A binder for the aminoglycoside phosphotransferase domain-containing protein from bacteria faced a chemically mixed site. Aromatic and aliphatic side chains lay among charged ones, spread over strands, loops and helices. Covering such a surface displaces water, which is favorable over nonpolar groups but costly wherever a polar group is left without a partner. The starting point was a minibinder of 89 residues, and each new design was made by mutating the best design so far. All structures and effects on binding described here were computed, not measured, and may be mistaken.

Target sequence: MTFACGYLPFARAVEAVLAEAGVSVERSEWELHAGGSAHIVVNAGHMMSVRIAKNPMSGENVRRRTRALSRLPEFDFAVPRPLTPVIQDGRYTAVGMTWIPGAPRDPGPVDPAQLHRVLEQIRHADASAAEPWLDRPGQHWGGHRRRHVLLEQVLPRLLPRNRDRALHAIQDLVALENVTPRLVHGDLMGSNMLWQGDHLVGVIDWDHACLSDPAYDVASLGLWFGWPSVRAATDEECFERARLHARIFPLQAVAYALHHELDTAQVRQAVEKADAWYETRAVAVA

Starting binder: MSRAKAIIPASIVDKLYEKFKEKYPGRKVSREDIREFLHLNRSLLRRQGVLTSSEGDPDPNLSPEEAREEADEAVINLLVDRFEDLLKE

Predicted complex (target, then binder):
Amino acid sequence: MTFACGYLPFARAVEAVLAEAGVSVERSEWELHAGGSAHIVVNAGHMMSVRIAKNPMSGENVRRRTRALSRLPEFDFAVPRPLTPVIQDGRYTAVGMTWIPGAPRDPGPVDPAQLHRVLEQIRHADASAAEPWLDRPGQHWGGHRRRHVLLEQVLPRLLPRNRDRALHAIQDLVALENVTPRLVHGDLMGSNMLWQGDHLVGVIDWDHACLSDPAYDVASLGLWFGWPSVRAATDEECFERARLHARIFPLQAVAYALHHELDTAQVRQAVEKADAWYETRAVAVA
Amino acid sequence: MSRAKAIIPASIVDKLYEKFKEKYPGRKVSREDIREFLHLNRSLLRRQGVLTSSEGDPDPNLSPEEAREEADEAVINLLVDRFEDLLKE
């Protein structure tokens, strides 16, 4: 018996995953991953990353996304791969993943060649084997209804003076036609990119991976590493679409808060950040 | 290169405990629970420069300019909420 109080209720699940993998890591060598609030991620002594869902809905997502990860092709950077079957321990659903070394970089400029390589590797990947298990585009904030959510639920919450700019951003994005879907990471923020020196060695947290517009990932990189770096890393047409996607991210954050039924204060905070975004852009553009 | 073991100072444990108790008074947790949780987050604390040797001296792997007596308030507040998130169902 290794857990008698409530402060680490997931510890048995981690131990079960380590045992399944045949990996021995003392509990003193465990460390929580600093990211993600939707689930628990334990670095087990740099031997394994253990992913744990706390409830049945999150557990179903862990099972599906683990299948997707196991079916993605190889990349020239490391991607988490399952090392164990998915294990159920009470309410916890857990799986062991390959540990990926490196560290994120702070926001700011980076060598465009590295960004070009990651973007090309992802969008040209043969995702056909993974496709049945991937998320639908925007599943975590509205899915096939995401445009309705933006127009009917998010827009009315903004300050009246920001609604026209937000509406135009939505309309510009909706007007895009005939974009061929490709694999996108769906959360390609700098915190999910792991570096050793100036070399990108890994990309983590593929939960939102889907078949969609590759410009979505370009937008994420643009916001983190700066638009000059990312412009040099992609073609002009893709870059122009990325600018449209980036204008939606503040609205998407509100939609996320609504979709996950966050409390009133958290929704209001997301709305306040979206309003601030559009007010800042209005001043700069004007 | 061999590194001396680093320890989470009692002052950090006490600070997190008091802030957690203030924000989440319905939760029954001990300082030992807090210490174990802080150990799980030791890389964050190491980056804050607040870890010490077993004798309580500054971490020998830090320069004097990197060593700090207190973590950023924002980091402490993040850890308070992260601990609650681990405990709640």

The first design put glutamate in place of Asp33, in the binder's second helix, where the aspartate had rested against the target's Tyr7. The mutation was predicted to strengthen binding, and it was carried forward. The binder shifted, bringing Glu33 against the target's Leu8. The binder's Glu36 also met Leu8 and hydrogen-bonded to its backbone, while its Leu40 traded Leu8 for the target's Phe10. Glutamate has the same charge as aspartate but is one methylene longer, so the gain probably came from reach, or from glutamate's greater preference for helices.

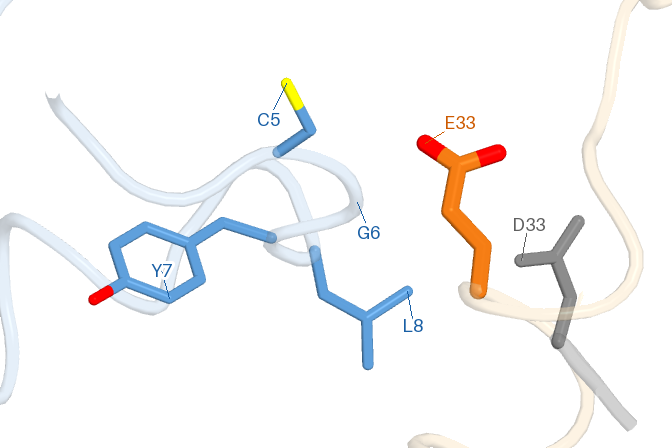
Glutamate (orange) in place of the binder's Asp33 (gray), with the target's Cys5, Gly6, Tyr7 and Leu8 in blue. Each close-up shows one of several predicted models, with close polar atoms joined by dashes; the description keeps to bonds found in a majority of the models.

Farther along that helix, methionine went in place of Asn41, which had only grazed the target's Leu32. Predicted binding stayed about the same, and the mutation was set aside. Methionine did settle against Leu32, and the binder's Arg82 gained a hydrogen bond to the backbone of the target's His33. However, the binder's Glu33 and Phe83 lost touch with the target's Leu8, and its Leu40 with Phe10. The gains and losses may have cancelled.

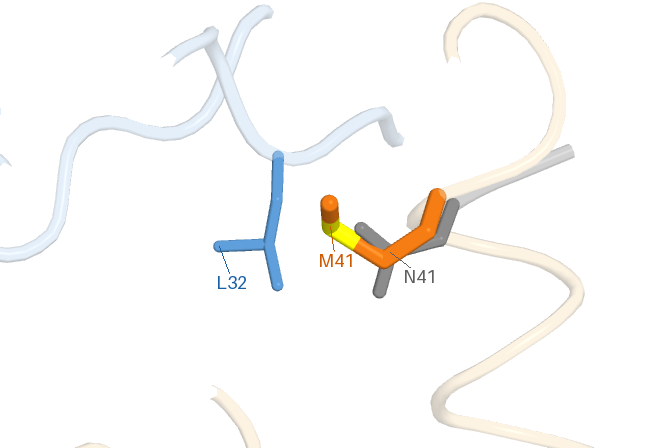
Methionine in place of the binder's Asn41, shown with the target's Leu32.

Next came lysine in place of Arg3, a loop residue near the binder's amino terminus that had no lasting contact with the target. The exchange was predicted to be harmless but of no benefit, so arginine stayed. Lysine found no stable partner either, and keeping a positive charge outside the interface probably changed little.

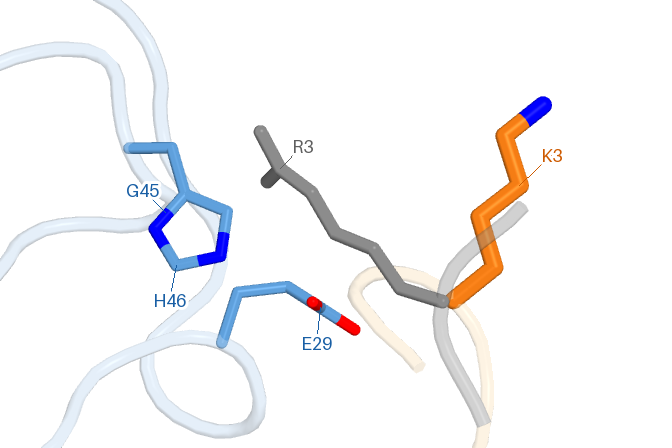
Lysine in place of the binder's Arg3, with the target's Glu29, Gly45 and His46.

In the binder's third helix, glutamate was tried in place of Asp72, which also made no consistent contact with the target. This was expected to enhance affinity, and Glu72 joined Glu33 in the best design so far. The new side chain did not engage the target either, so the contacts did not explain the result. Glutamate may have steadied the helix.

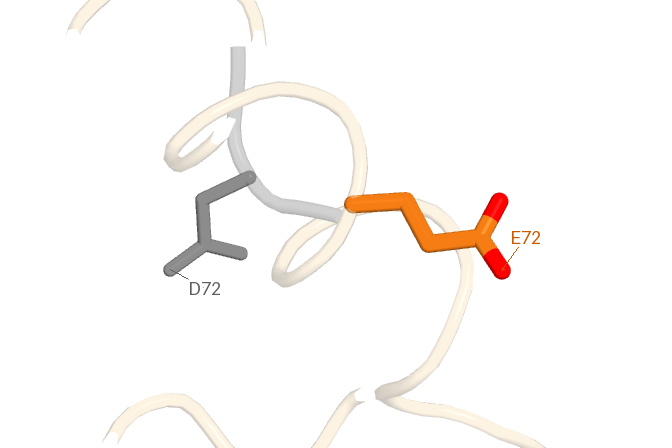
Glutamate in place of the binder's Asp72, with the earlier binder overlaid on the new pose and no target residue near enough to draw.

Another design put aspartate in place of Glu55, in a binder loop that lay clear of the target. Predicted binding was essentially unchanged, and glutamate was retained. Aspartate likewise stayed away from the target, although the backbone of the binder's Lys88 gained a hydrogen bond to the target's Arg91. Side-chain length probably mattered little in this loop.

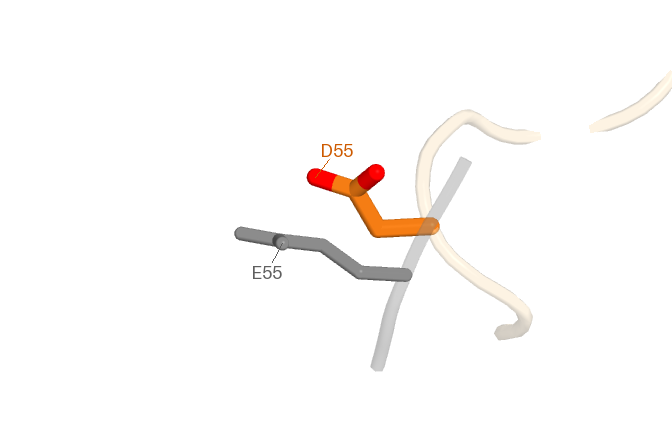
Aspartate in place of the binder's Glu55, with no target residue near enough to draw.

Back in the second helix, lysine went in place of Glu36. The glutamate had lain against the target's Tyr7 and Leu8, hydrogen-bonded to the Leu8 backbone and formed a salt bridge with Arg27. The mutation was predicted to weaken binding severely and was discarded. The binder could no longer be placed reliably on the target, leaving no new contacts to interpret. A likely reason was that lysine cannot accept hydrogen bonds as a carboxylate does, and its positive charge would repel Arg27.

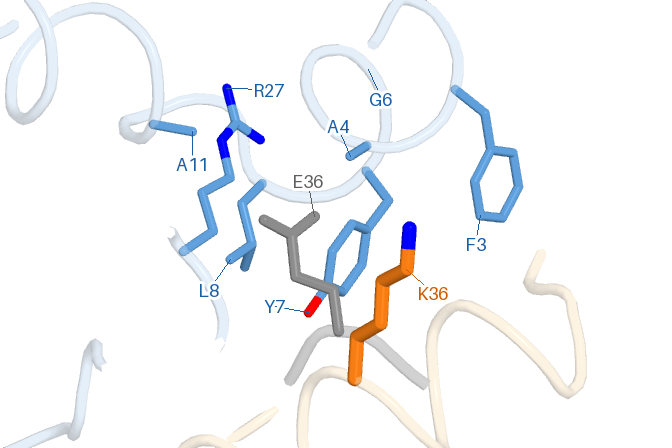
Lysine in place of the binder's Glu36, with target residues including Tyr7, Leu8 and Arg27.

Asparagine was then tried in place of Leu86, in the binder's third helix, where leucine had nestled among the target's Phe10, Leu32 and Ile40. This was expected to reduce affinity greatly, so leucine stayed. No dependable arrangement of the complex emerged. Asparagine would probably cover this oily patch poorly, and its amide would give up water without finding hydrogen-bond partners there.

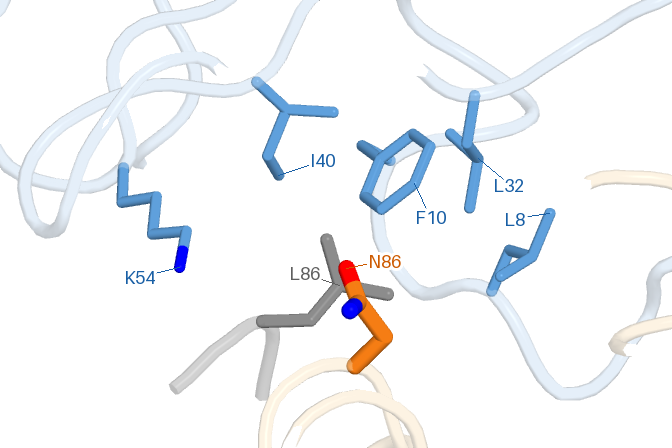
Asparagine in place of the binder's Leu86, with target residues including Phe10, Leu32 and Ile40.

The following design placed glutamate in place of Leu40, in the binder's second helix. The leucine had touched the target's Phe10, Trp30 and Leu32, and shared a main-chain hydrogen bond with Leu32. The mutation was predicted to be very harmful and was dropped. The binder's position became too uncertain to assign contacts, plausibly because burying a charge among nonpolar side chains is so costly.

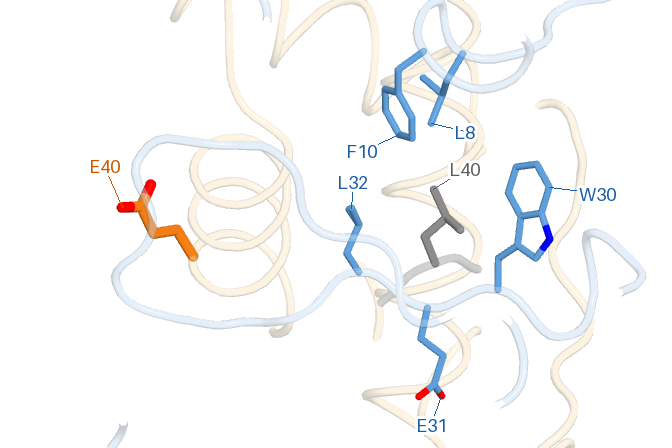
Glutamate in place of the binder's Leu40, overlaid on the earlier pose, with target residues including Phe10, Trp30 and Leu32.

Three mutations then came together: tryptophan in place of His39 and methionine in place of Asn41 in the binder's second helix, and isoleucine in place of Arg82 in its third. His39 had leaned on the target's Ser28 and hydrogen-bonded to its backbone, while Asn41 and Arg82 had only brushed the target's Leu32 and Ala34, respectively. The combination was predicted to improve binding, and all three were carried forward. In a shifted pose, Trp39 kept the bond to Ser28, Met41 lay against Leu32, and Ile82 still hardly reached Ala34. The binder's Glu33 and Glu36 left the target's Leu8, while its Glu36, Leu87 and Lys88 gained contacts with the target's Phe3, Tyr7 and Arg91, respectively. No single mutation could be credited, although methionine alone had earlier made little difference.

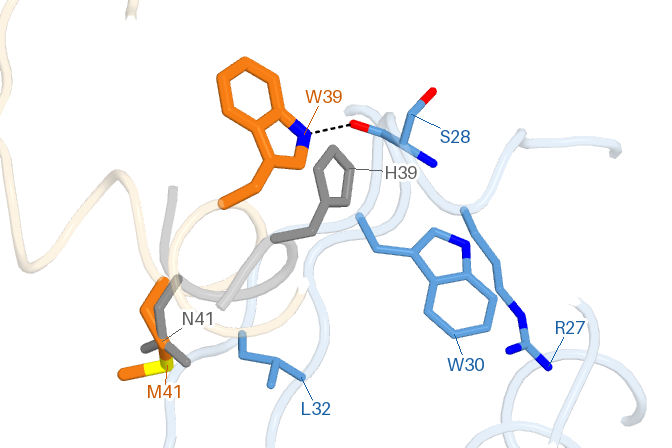
Tryptophan and methionine in place of the binder's His39 and Asn41, with the target's Arg27, Ser28, Trp30 and Leu32.

Histidine was next put in place of the binder's Leu40, which now rested on the target's Trp30 and kept its main-chain bond to Leu32. The mutation was predicted to impair binding and was not kept. Yet histidine preserved those contacts, touched the target's Phe3 and Leu32, and hydrogen-bonded to Tyr7 and the Arg27 backbone. Among other changes, the binder's Glu36 no longer lay against Tyr7, and its Lys88 lost the bond to the target's Arg91. The added hydrogen bonds may not have repaid the cost of stripping water from a polar ring.

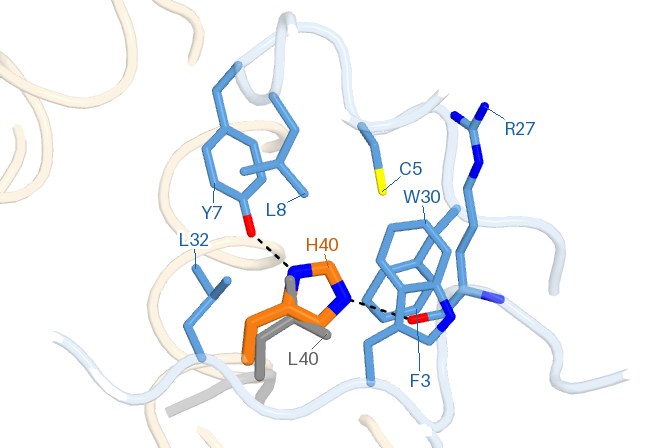
Histidine in place of the binder's Leu40, with target residues including Phe3, Tyr7, Arg27, Trp30 and Leu32.

Aspartate then returned in place of the binder's Glu33, which by this stage sat against the target's Tyr7. The reversal was expected to reduce affinity, and glutamate remained. Aspartate still touched Tyr7, and the binder's Leu40 met the target's Phe3, but the binder's Glu36 and Phe37 lost their packing against the target's Tyr7 and Leu32, respectively. As in the first design, glutamate's length or helical preference may have seated this helix better.

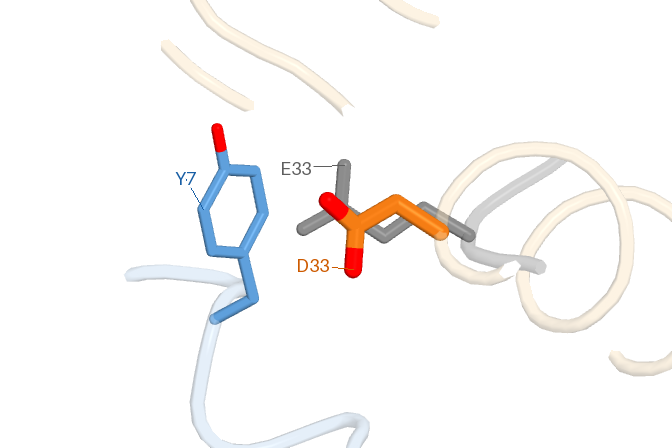
Aspartate in place of the binder's Glu33, with the target's Tyr7.

Another combination put tyrosine in place of Phe37 and aspartate in place of Ser43 in the binder's second helix, with isoleucine in place of Leu86 in its third. Phe37 had covered the target's Leu32, Ser43 had hydrogen-bonded to its Glu31, and Leu86 had contacted its Phe10, Ala34 and Ile40. Together they were predicted to weaken binding sharply, and none was kept. The modelled complex was too uncertain to read, and the blame could not be divided. Aspartate might have repelled Glu31, the tyrosine hydroxyl might have lacked a partner, or isoleucine's branching might have spoiled the fit.

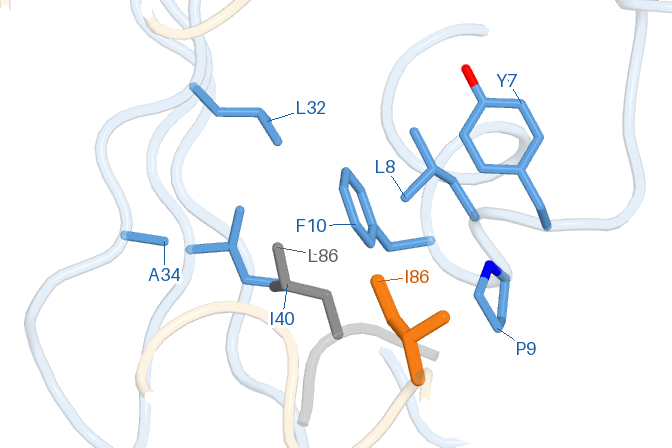
Isoleucine in place of the binder's Leu86, overlaid on the earlier pose, with target residues including Phe10, Ala34 and Ile40.

Serine was tried in place of the binder's Trp39, which had hydrogen-bonded to the backbone of the target's Ser28. This was predicted to impair binding greatly, so tryptophan stayed. Serine lost that bond and only skimmed the target's Trp30. The binder shifted, regaining contacts with the target's Leu8 and Phe10 but losing others with Phe3, Tyr7 and Arg91. Histidine and tryptophan had both offered a ring NH to Ser28, and serine was probably too short to do the same job.

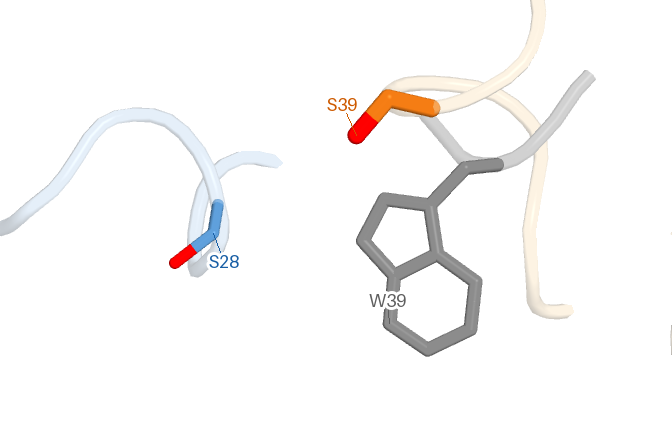
Serine in place of the binder's Trp39, with the target's Ser28.

Alanine went in place of the binder's Leu40, which still lay on the target's Trp30 and was bonded through its main chain to Leu32. The mutation was predicted to be harmful and was rejected. Alanine kept the bond and touched Leu32 but did not reach Trp30. Elsewhere, the binder's Glu36 moved from the target's Phe3 to Ala4, and its Leu87 met the target's Leu8. Taken with glutamate and histidine, this suggested that the position needed both bulk and nonpolar character.

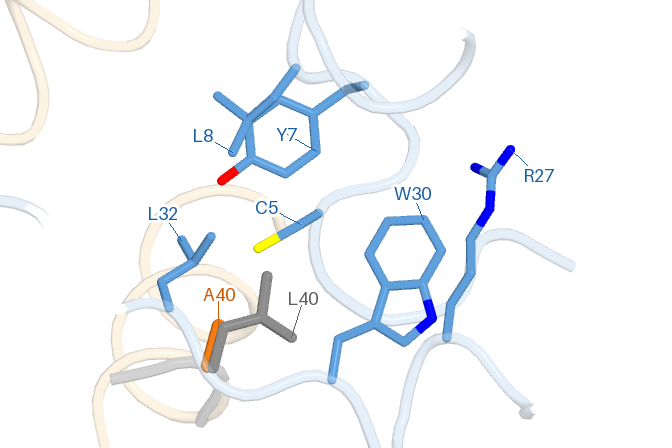
Alanine in place of the binder's Leu40, with target residues including Trp30 and Leu32.

The best design overall was the ninth, carrying Glu33, Trp39, Met41, Glu72 and Ile82. It was predicted to bind far better than the starting binder, and its interface was modelled with confidence.

Final binder: MSRAKAIIPASIVDKLYEKFKEKYPGRKVSREEIREFLWLMRSLLRRQGVLTSSEGDPDPNLSPEEAREEAEEAVINLLVDIFEDLLKE

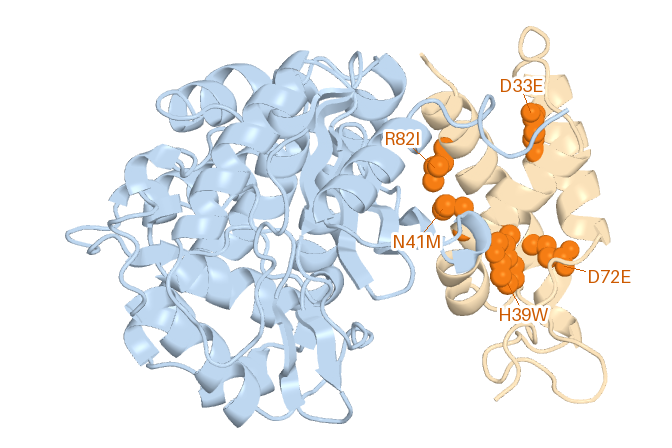
The final complex, with the target pale blue, the binder pale orange and the side chains that differ from the start as orange spheres.

The predictions favored a binder that engaged this target through its second and third helices. Leucine was preferred at binder position 40, against the target's Trp30, and at 86, against its Phe10, Ala34 and Ile40. Near the target's Tyr7, glutamate was favored at binder positions 33 and 36, while position 39 suited a ring able to donate a hydrogen bond to the target's Ser28 backbone. In supporting roles, the binder's Phe37 and Met41 covered the target's Leu32, its Arg42 and Ser43 paired with the target's Glu31, and its Asp85 with the target's Lys54. Glutamate was also favored at position 72, away from the interface. The predictions argued against a positive charge at 36, polar side chains at 40 or 86, and shorter ones at 33, 39 or 40.